# Side-chain substitutions in a minibinder against prefoldin subunit 5

The target was prefoldin subunit 5 of Arabidopsis thaliana, part of a chaperone complex that handles unfolded proteins. Its site lay along helices where leucines mingled with polar and charged side chains, and extended to a loop.

Target sequence: MASSSSRGEMEKMGIDQLKALKEQADLEVNLLQDSLNNIRTATVRLDAAAAALNDLSLRPQGKKMLVPLTASLYVPGTLDEADKVLVDIGTGYFIEKTMDDGKDYCQRKINLLKSNFDQLFEVAAKKKSVADEAGMVLQAKVKQLTAATTS

Starting binder, a helical protein of 91 residues: SSSSRARAKSKARRKLDAAQSKAERALDKAVRNGIISSSERENLKRELRRLYSGARLSVKLADSDDDIDSAVKEVIKTAKIFLNAFGAPIQ

Modelled complex:
Amino acid sequence: MASSSSRGEMEKMGIDQLKALKEQADLEVNLLQDSLNNIRTATVRLDAAAAALNDLSLRPQGKKMLVPLTASLYVPGTLDEADKVLVDIGTGYFIEKTMDDGKDYCQRKINLLKSNFDQLFEVAAKKKSVADEAGMVLQAKVKQLTAATTS
Amino acid sequence: SSSSRARAKSKARRKLDAAQSKAERALDKAVRNGIISSSERENLKRELRRLYSGARLSVKLADSDDDIDSAVKEVIKTAKIFLNAFGAPIQ
């Protein structure tokens, strides 16, 4: 509303309406910031998984390995299966992929998470602007009311 | 017109109700699929209610049809991104 509406629309609102608008916007900013932190953490984990898959693709074929790379990624421990990994496609579900397919999956997911981050960050910034503007209009109305009562 | 505006607001509230129900069904599906716990679902439903309450307030206070439409579109987009971050995509 305030970010797509003029400040003049807020100035027509009563003190109770402005307080409700500011409180709601502040709550939404907080929940959006928590979601942004979760996306950042998930991106860091996938970056680490992608780096680990790249390192594994450089290893000689034929060596037995059991490598816990991250909480989300495991490498099967046989000679022919060294080029396959288990990928966490969501909490609690894993699928087997080749290392190239696993790297591709990680990169696609990273790109999606970065896009989601950018979009959600923009929403949070708009909500913060609403909260700040509502706060400024509210403060001005309270001062105006105080001045009227001293006259 | 105030009559036309009131009708647009009523239609918007129905859209918000339907959209919130759809988002909550996505959370229920995520629990059934083992993606989130029942406790996480209740937390996320609470946060969805906060998001949709914001949209309903924006519709209530809106002075134009453009503001009404923007409030509805923005919360639906935000809820979609929000649930995707927790592995519970809408649809």

Initially, the binder's second helix lay against target Gln24 and Leu31, its third helix against target Ser35, Ile39 and Leu120, and the end of its first helix beside target Tyr93. All structures and outcomes were computed, not measured. Each mutant was made from, and compared with, the best design up to that point, called the working design.

## 1. Ile35→Leu and Lys80→Val

Binder Ile35, in a loop, grazed target Thr91, while Lys80 in the third helix had no lasting contact. Predicted affinity was lower, and both substitutions were dropped.

Leu35 packed against target Tyr93 and made a backbone hydrogen bond to Thr91, while Val80 stayed free. These contacts did not explain the loss; valine's poor helix-forming tendency may have contributed.

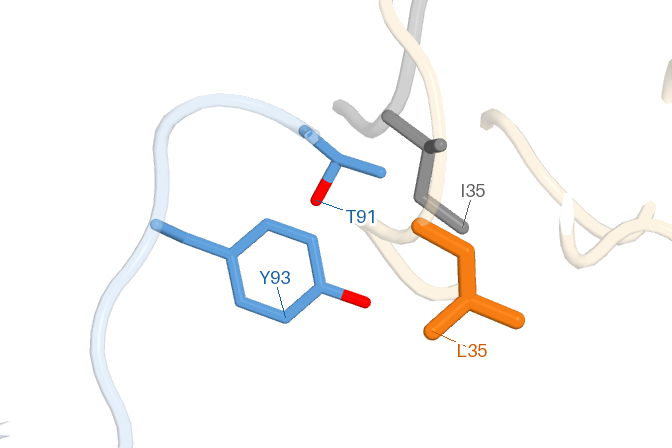
Ile35→Leu is shown beside target Thr91 and Tyr93, with the old side chain gray, the new one orange and target residues blue. The close-ups each come from a single predicted structure, whose polar contacts are dashed; the text counts only contacts that most of the models share.

## 2. Ser53→Asn and Ser58→Arg

In the binder's second helix, Ser53 brushed target Gln24 and Ser58 had no regular partner. The pair was predicted to be beneficial and entered the working design.

Asn53 remained marginal, Arg58 lay near the similarly charged target Lys127, and binder Glu47 gained packing against target Leu31. Like charges normally repel, so the benefit may have been indirect, and it could not be assigned to either substitution.

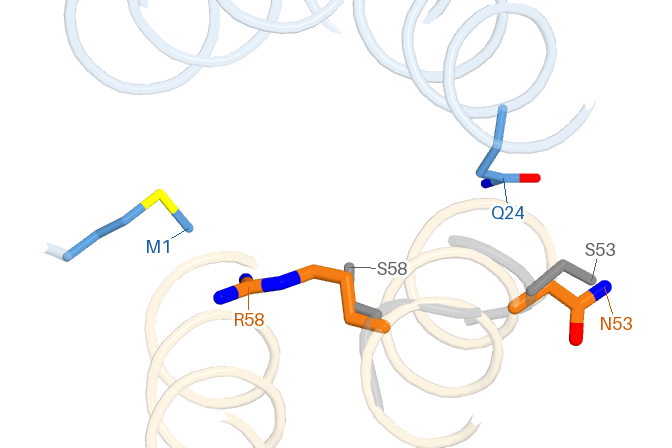
Ser58→Arg and Ser53→Asn are shown with target Met1 and Gln24.

## 3. Thr78→Gln and Phe82→Ile

On the third helix, binder Thr78 lightly touched target Leu32, Leu120 and Val123, and binder Phe82 rested on target Ser35. The substitutions were predicted to destabilize the complex severely and were discarded.

The mutant could not be placed reliably, leaving its contacts unknown. A longer polar side chain near hydrophobic residues, or a β-branched one replacing a flat ring, could have spoiled the fit.

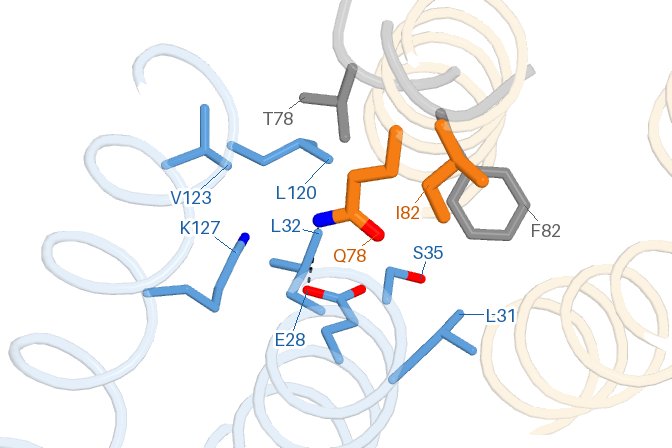
Phe82→Ile and Thr78→Gln are shown among target residues including Leu32, Ser35, Leu120 and Val123.

## 4. Asp67→Lys and Asn84→Tyr

Binder Asp67, early in the third helix, sat near another acid, target Glu9. Farther along, Asn84 skimmed target Asn116. The modelled interface deteriorated, and the working design stood.

Lys67 formed a salt bridge with target Glu9 and Tyr84 leaned on target Leu112. Among other shifts, binder Arg50 and Leu57 lost their packing on target Leu31 and Ala20, respectively. Disturbance of the second helix may have outweighed the new charge pairing.

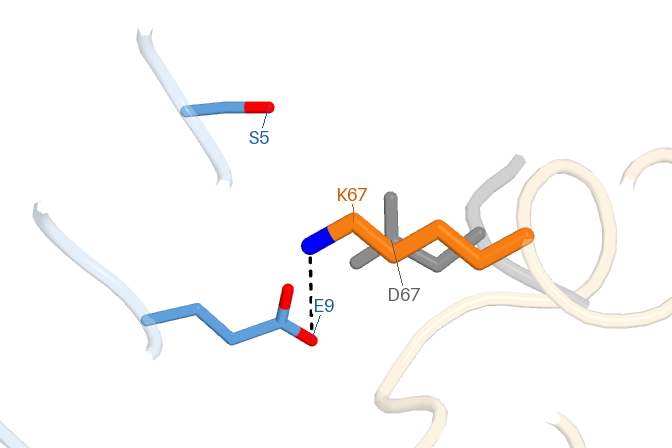
Asp67→Lys is shown with target Ser5 and Glu9.

## 5. Glu47→Ile and Ile81→Thr

Binder Glu47, in the second helix, lay against target Leu31. Ile81, in the third, nestled among target Asn116, Gln119 and Leu120. Predicted affinity was much lower, and neither substitution was kept.

Ile47 still met target Leu31, although binder Leu51 no longer did, and Thr81 lost target Asn116. The smaller, more polar threonine probably filled its niche poorly, but its effect was not isolated.

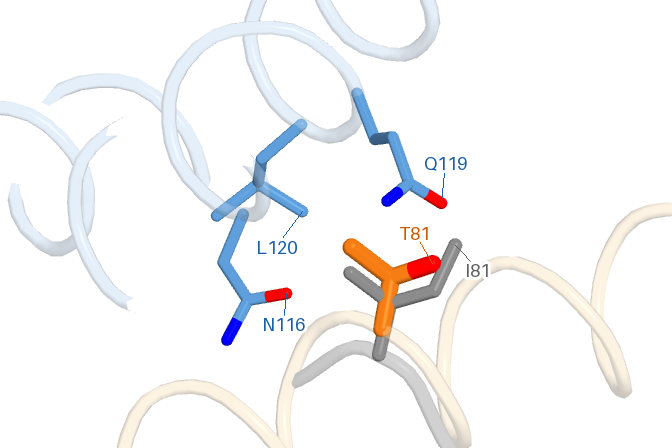
Ile81→Thr is shown against target Asn116, Gln119 and Leu120.

## 6. Arg46→Lys, Asp63→Ser and Asp67→Gln

Binder Arg46 in the second helix and Asp63 in the following loop had no persistent contacts, while Asp67 faced target Glu9. The combination was predicted to be neutral and was not retained.

Ser63 and Gln67 both hydrogen-bonded to target Glu9, Lys46 stayed free, and binder Glu47 lost its packing on target Leu31. Exposed hydrogen bonds compete with water, which may have limited their value.

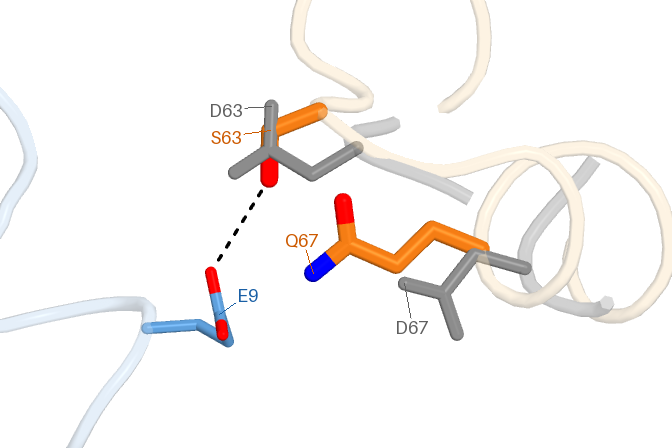
Asp67→Gln and Asp63→Ser are shown around target Glu9.

## 7. Ile35→Met and Arg50→Asn

Binder Ile35 just reached target Thr91. Arg50, in the second helix, lay on target Leu31 and made a backbone hydrogen bond to target Gln24. Predicted affinity was essentially unchanged, so the working design remained.

Met35 engaged target Ile89 and Thr91. Asn50 kept the backbone bond but packed against target Leu27 instead of Leu31, suggesting an exchange of contacts with little net gain.

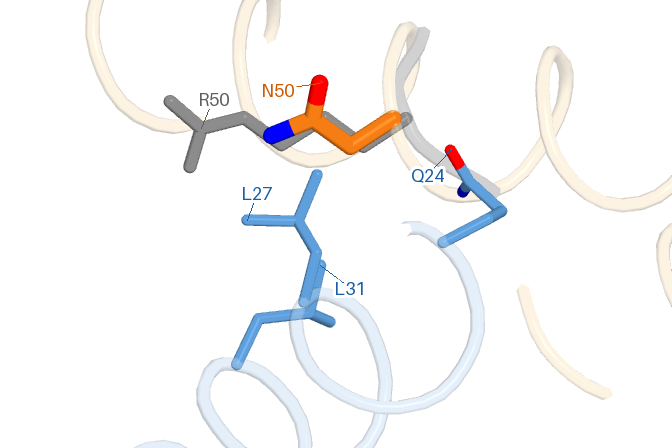
Arg50→Asn is shown with target Gln24, Leu27 and Leu31.

## 8. Ser38→Arg, Arg50→Val and Asn84→Ser

Binder Ser38, early in the second helix, had no stable partner. Arg50 contacted target Gln24 and Leu31, and Asn84 grazed target Asn116. Together the substitutions were predicted to boost binding greatly, and all three were carried forward.

Val50 kept the backbone bond and packed against target Leu27, Glu28 and Leu31, while binder Phe82 also reached Leu31. Arg38 stayed free and Ser84 peripheral. A compact hydrophobic side chain plausibly suited this leucine-rich patch better than arginine or asparagine, though valine was never tested alone.

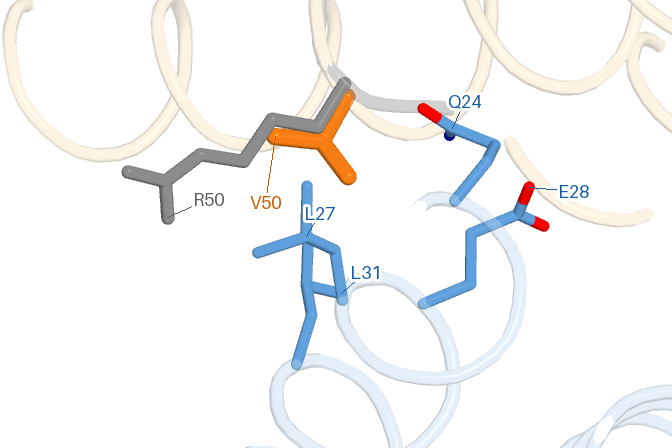
Arg50→Val is shown with target Gln24, Leu27, Glu28 and Leu31.

## 9. Ile35→Met and Ile81→Ser

Binder Ile35 now made a backbone hydrogen bond to target Thr91, and Ile81 still sat among target Asn116, Gln119 and Leu120. This pair was predicted to be strongly deleterious and was rejected.

The binder adopted a different pose, in which neither new residue held a contact. Because Met35 had been tolerated in mutant 7, removal of hydrophobic bulk at position 81 was the likelier cause, consistent with mutant 5.

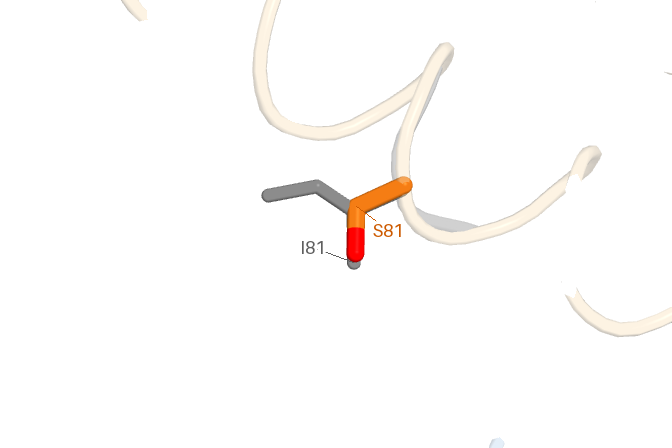
Ile81→Ser is shown with the old binder laid onto the new pose, and no target residue near enough to draw.

## 10. Ile36→Asn and Asp67→Phe

Binder loop residue Ile36 brushed target Thr91, and Asp67 remained near target Glu9. The modelled interface neither improved nor deteriorated appreciably, and the mutant was set aside.

Phe67 packed against target Glu9, Asn36 skimmed the target loop, and binder Ser37 bonded to target Gly90, backbone to backbone. Losses elsewhere, including binder Val50's contact with target Glu28, may have offset these gains.

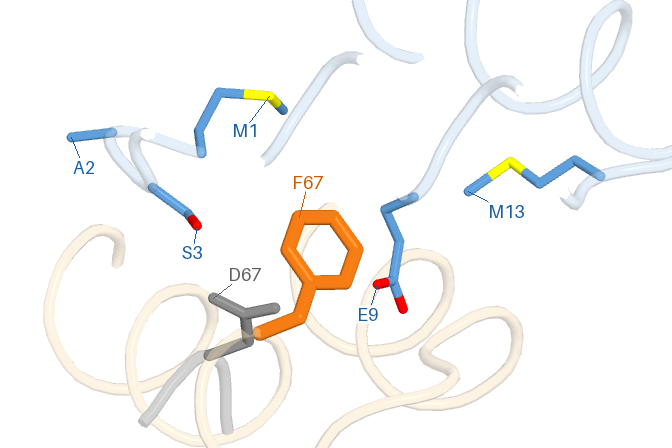
Asp67→Phe is shown with target residues including Met1, Glu9 and Met13.

## 11. Ile35→Leu and Ser84→Asn

Binder Ile35 had its backbone bond to target Thr91, while Ser84 lightly touched target Lys109, Leu112 and Asn116. Predicted affinity stayed about level, and neither substitution was adopted.

Both new residues preserved those contacts. Restoring Asn84 without evident cost suggested that serine had contributed little to mutant 8. Tolerance of Leu35 likewise cast suspicion on Val80 in mutant 1, although the backgrounds differed.

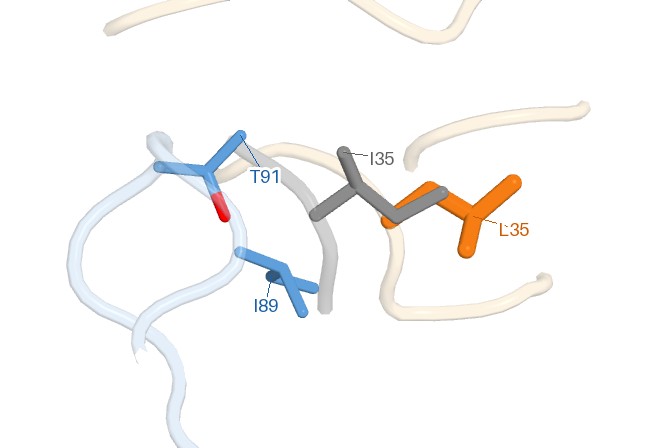
Ile35→Leu is shown beside target Ile89 and Thr91.

## 12. Gly34→Phe, Thr78→Leu and Ser84→Gln

Binder loop residue Gly34 made a backbone hydrogen bond to target Thr91, whereas Thr78 and Ser84 only skirted the target helices. The set was predicted to be neutral and was left behind.

Phe34 kept the bond and rested on target Tyr93, Leu78 met target Val123, and Gln84 stayed marginal. Binder Leu51 lost target Leu31, possibly cancelling the added packing.

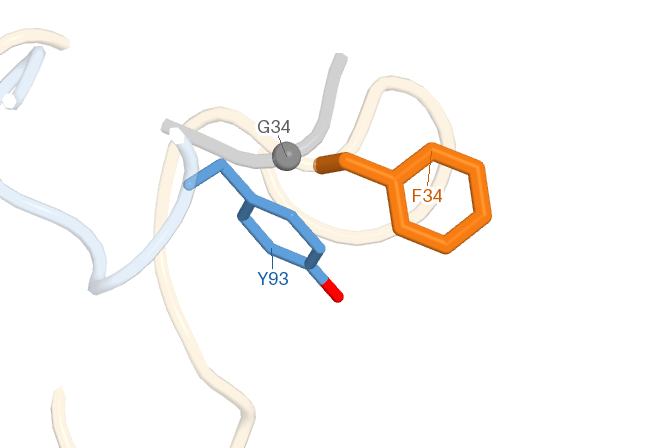
Gly34→Phe is shown beside target Tyr93.

## 13. Asp67→Gln and Phe82→Leu

Binder Asp67 faced the like charge of target Glu9, and Phe82 lay against target Leu31 and Ser35. The modelled interface improved slightly, making this mutant the working design.

Gln67 hydrogen-bonded to target Glu9. Leu82 only grazed target Ser35 and Leu120, while binder Phe86 gained contact with target Asn38. Relief of repulsion may have helped, but earlier mutants lacking Asp67 had shown no gain, so repacking around leucine was also plausible.

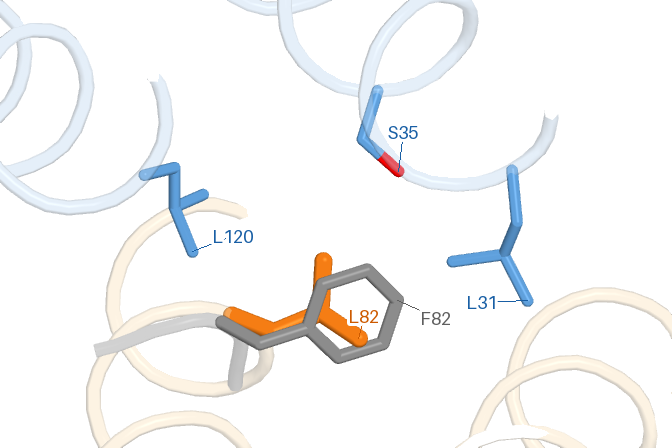
Phe82→Leu is shown with target Leu31, Ser35 and Leu120.

## 14. Glu47→Phe and Arg58→Trp

Binder Glu47 lay on target Leu31 and hydrogen-bonded to target Ser35, while Arg58 sat near target Lys127. Predicted affinity hardly moved, and the substitutions were not kept.

Phe47 covered target Leu31 and Leu32, and Trp58 reached target Met1, Leu21 and Val130. Losing the hydrogen bond, along with binder Phe86's contact with target Asn38, may have balanced the larger hydrophobic surface.

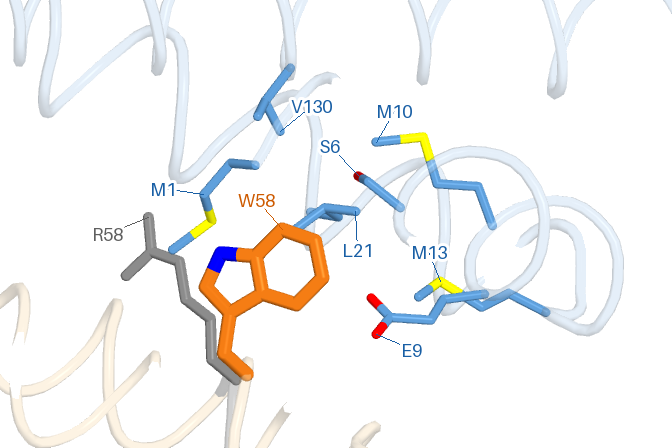
Arg58→Trp is shown among target residues including Met1, Leu21 and Val130.

## The final design and the target's preferences

Mutant 13 ranked best overall, with a confidently modelled interface and much higher predicted affinity than the start. It carried Ser38→Arg, Arg50→Val, Ser53→Asn, Ser58→Arg, Asp67→Gln, Phe82→Leu and Asn84→Ser.

Final sequence: SSSSRARAKSKARRKLDAAQSKAERALDKAVRNGIISRSERENLKRELRVLYNGARLRVKLADSDDQIDSAVKEVIKTAKILLSAFGAPIQ

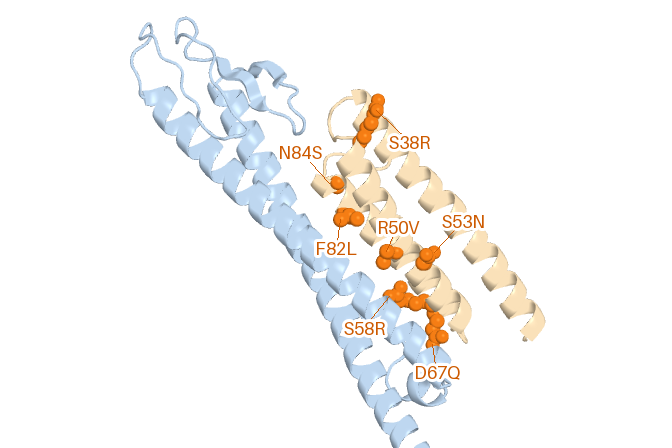
The final complex is shown with the target pale blue, the binder pale orange and side chains that differ from the start as orange spheres.

The predictions favored aliphatic side chains at two binder positions: a compact valine at 50, against target Leu27 and Leu31, and isoleucine at 81, among target Asn116, Gln119 and Leu120. Binder Leu57, Leu61, Ala85 and Phe86 extended the interface but were never varied. Neutral glutamine at 67, facing target Glu9, was mildly favored together with leucine at 82. The binder loop at 34–36 accepted varied side chains, perhaps because it relied on backbone bonds.

Since substitutions always came in groups, these preferences remained inferences. Added aromatic bulk and a salt bridge to target Glu9 came with no net predicted gain. The combinations most strongly disfavored placed a small polar residue at binder position 81, or paired glutamine at 78 with isoleucine at 82.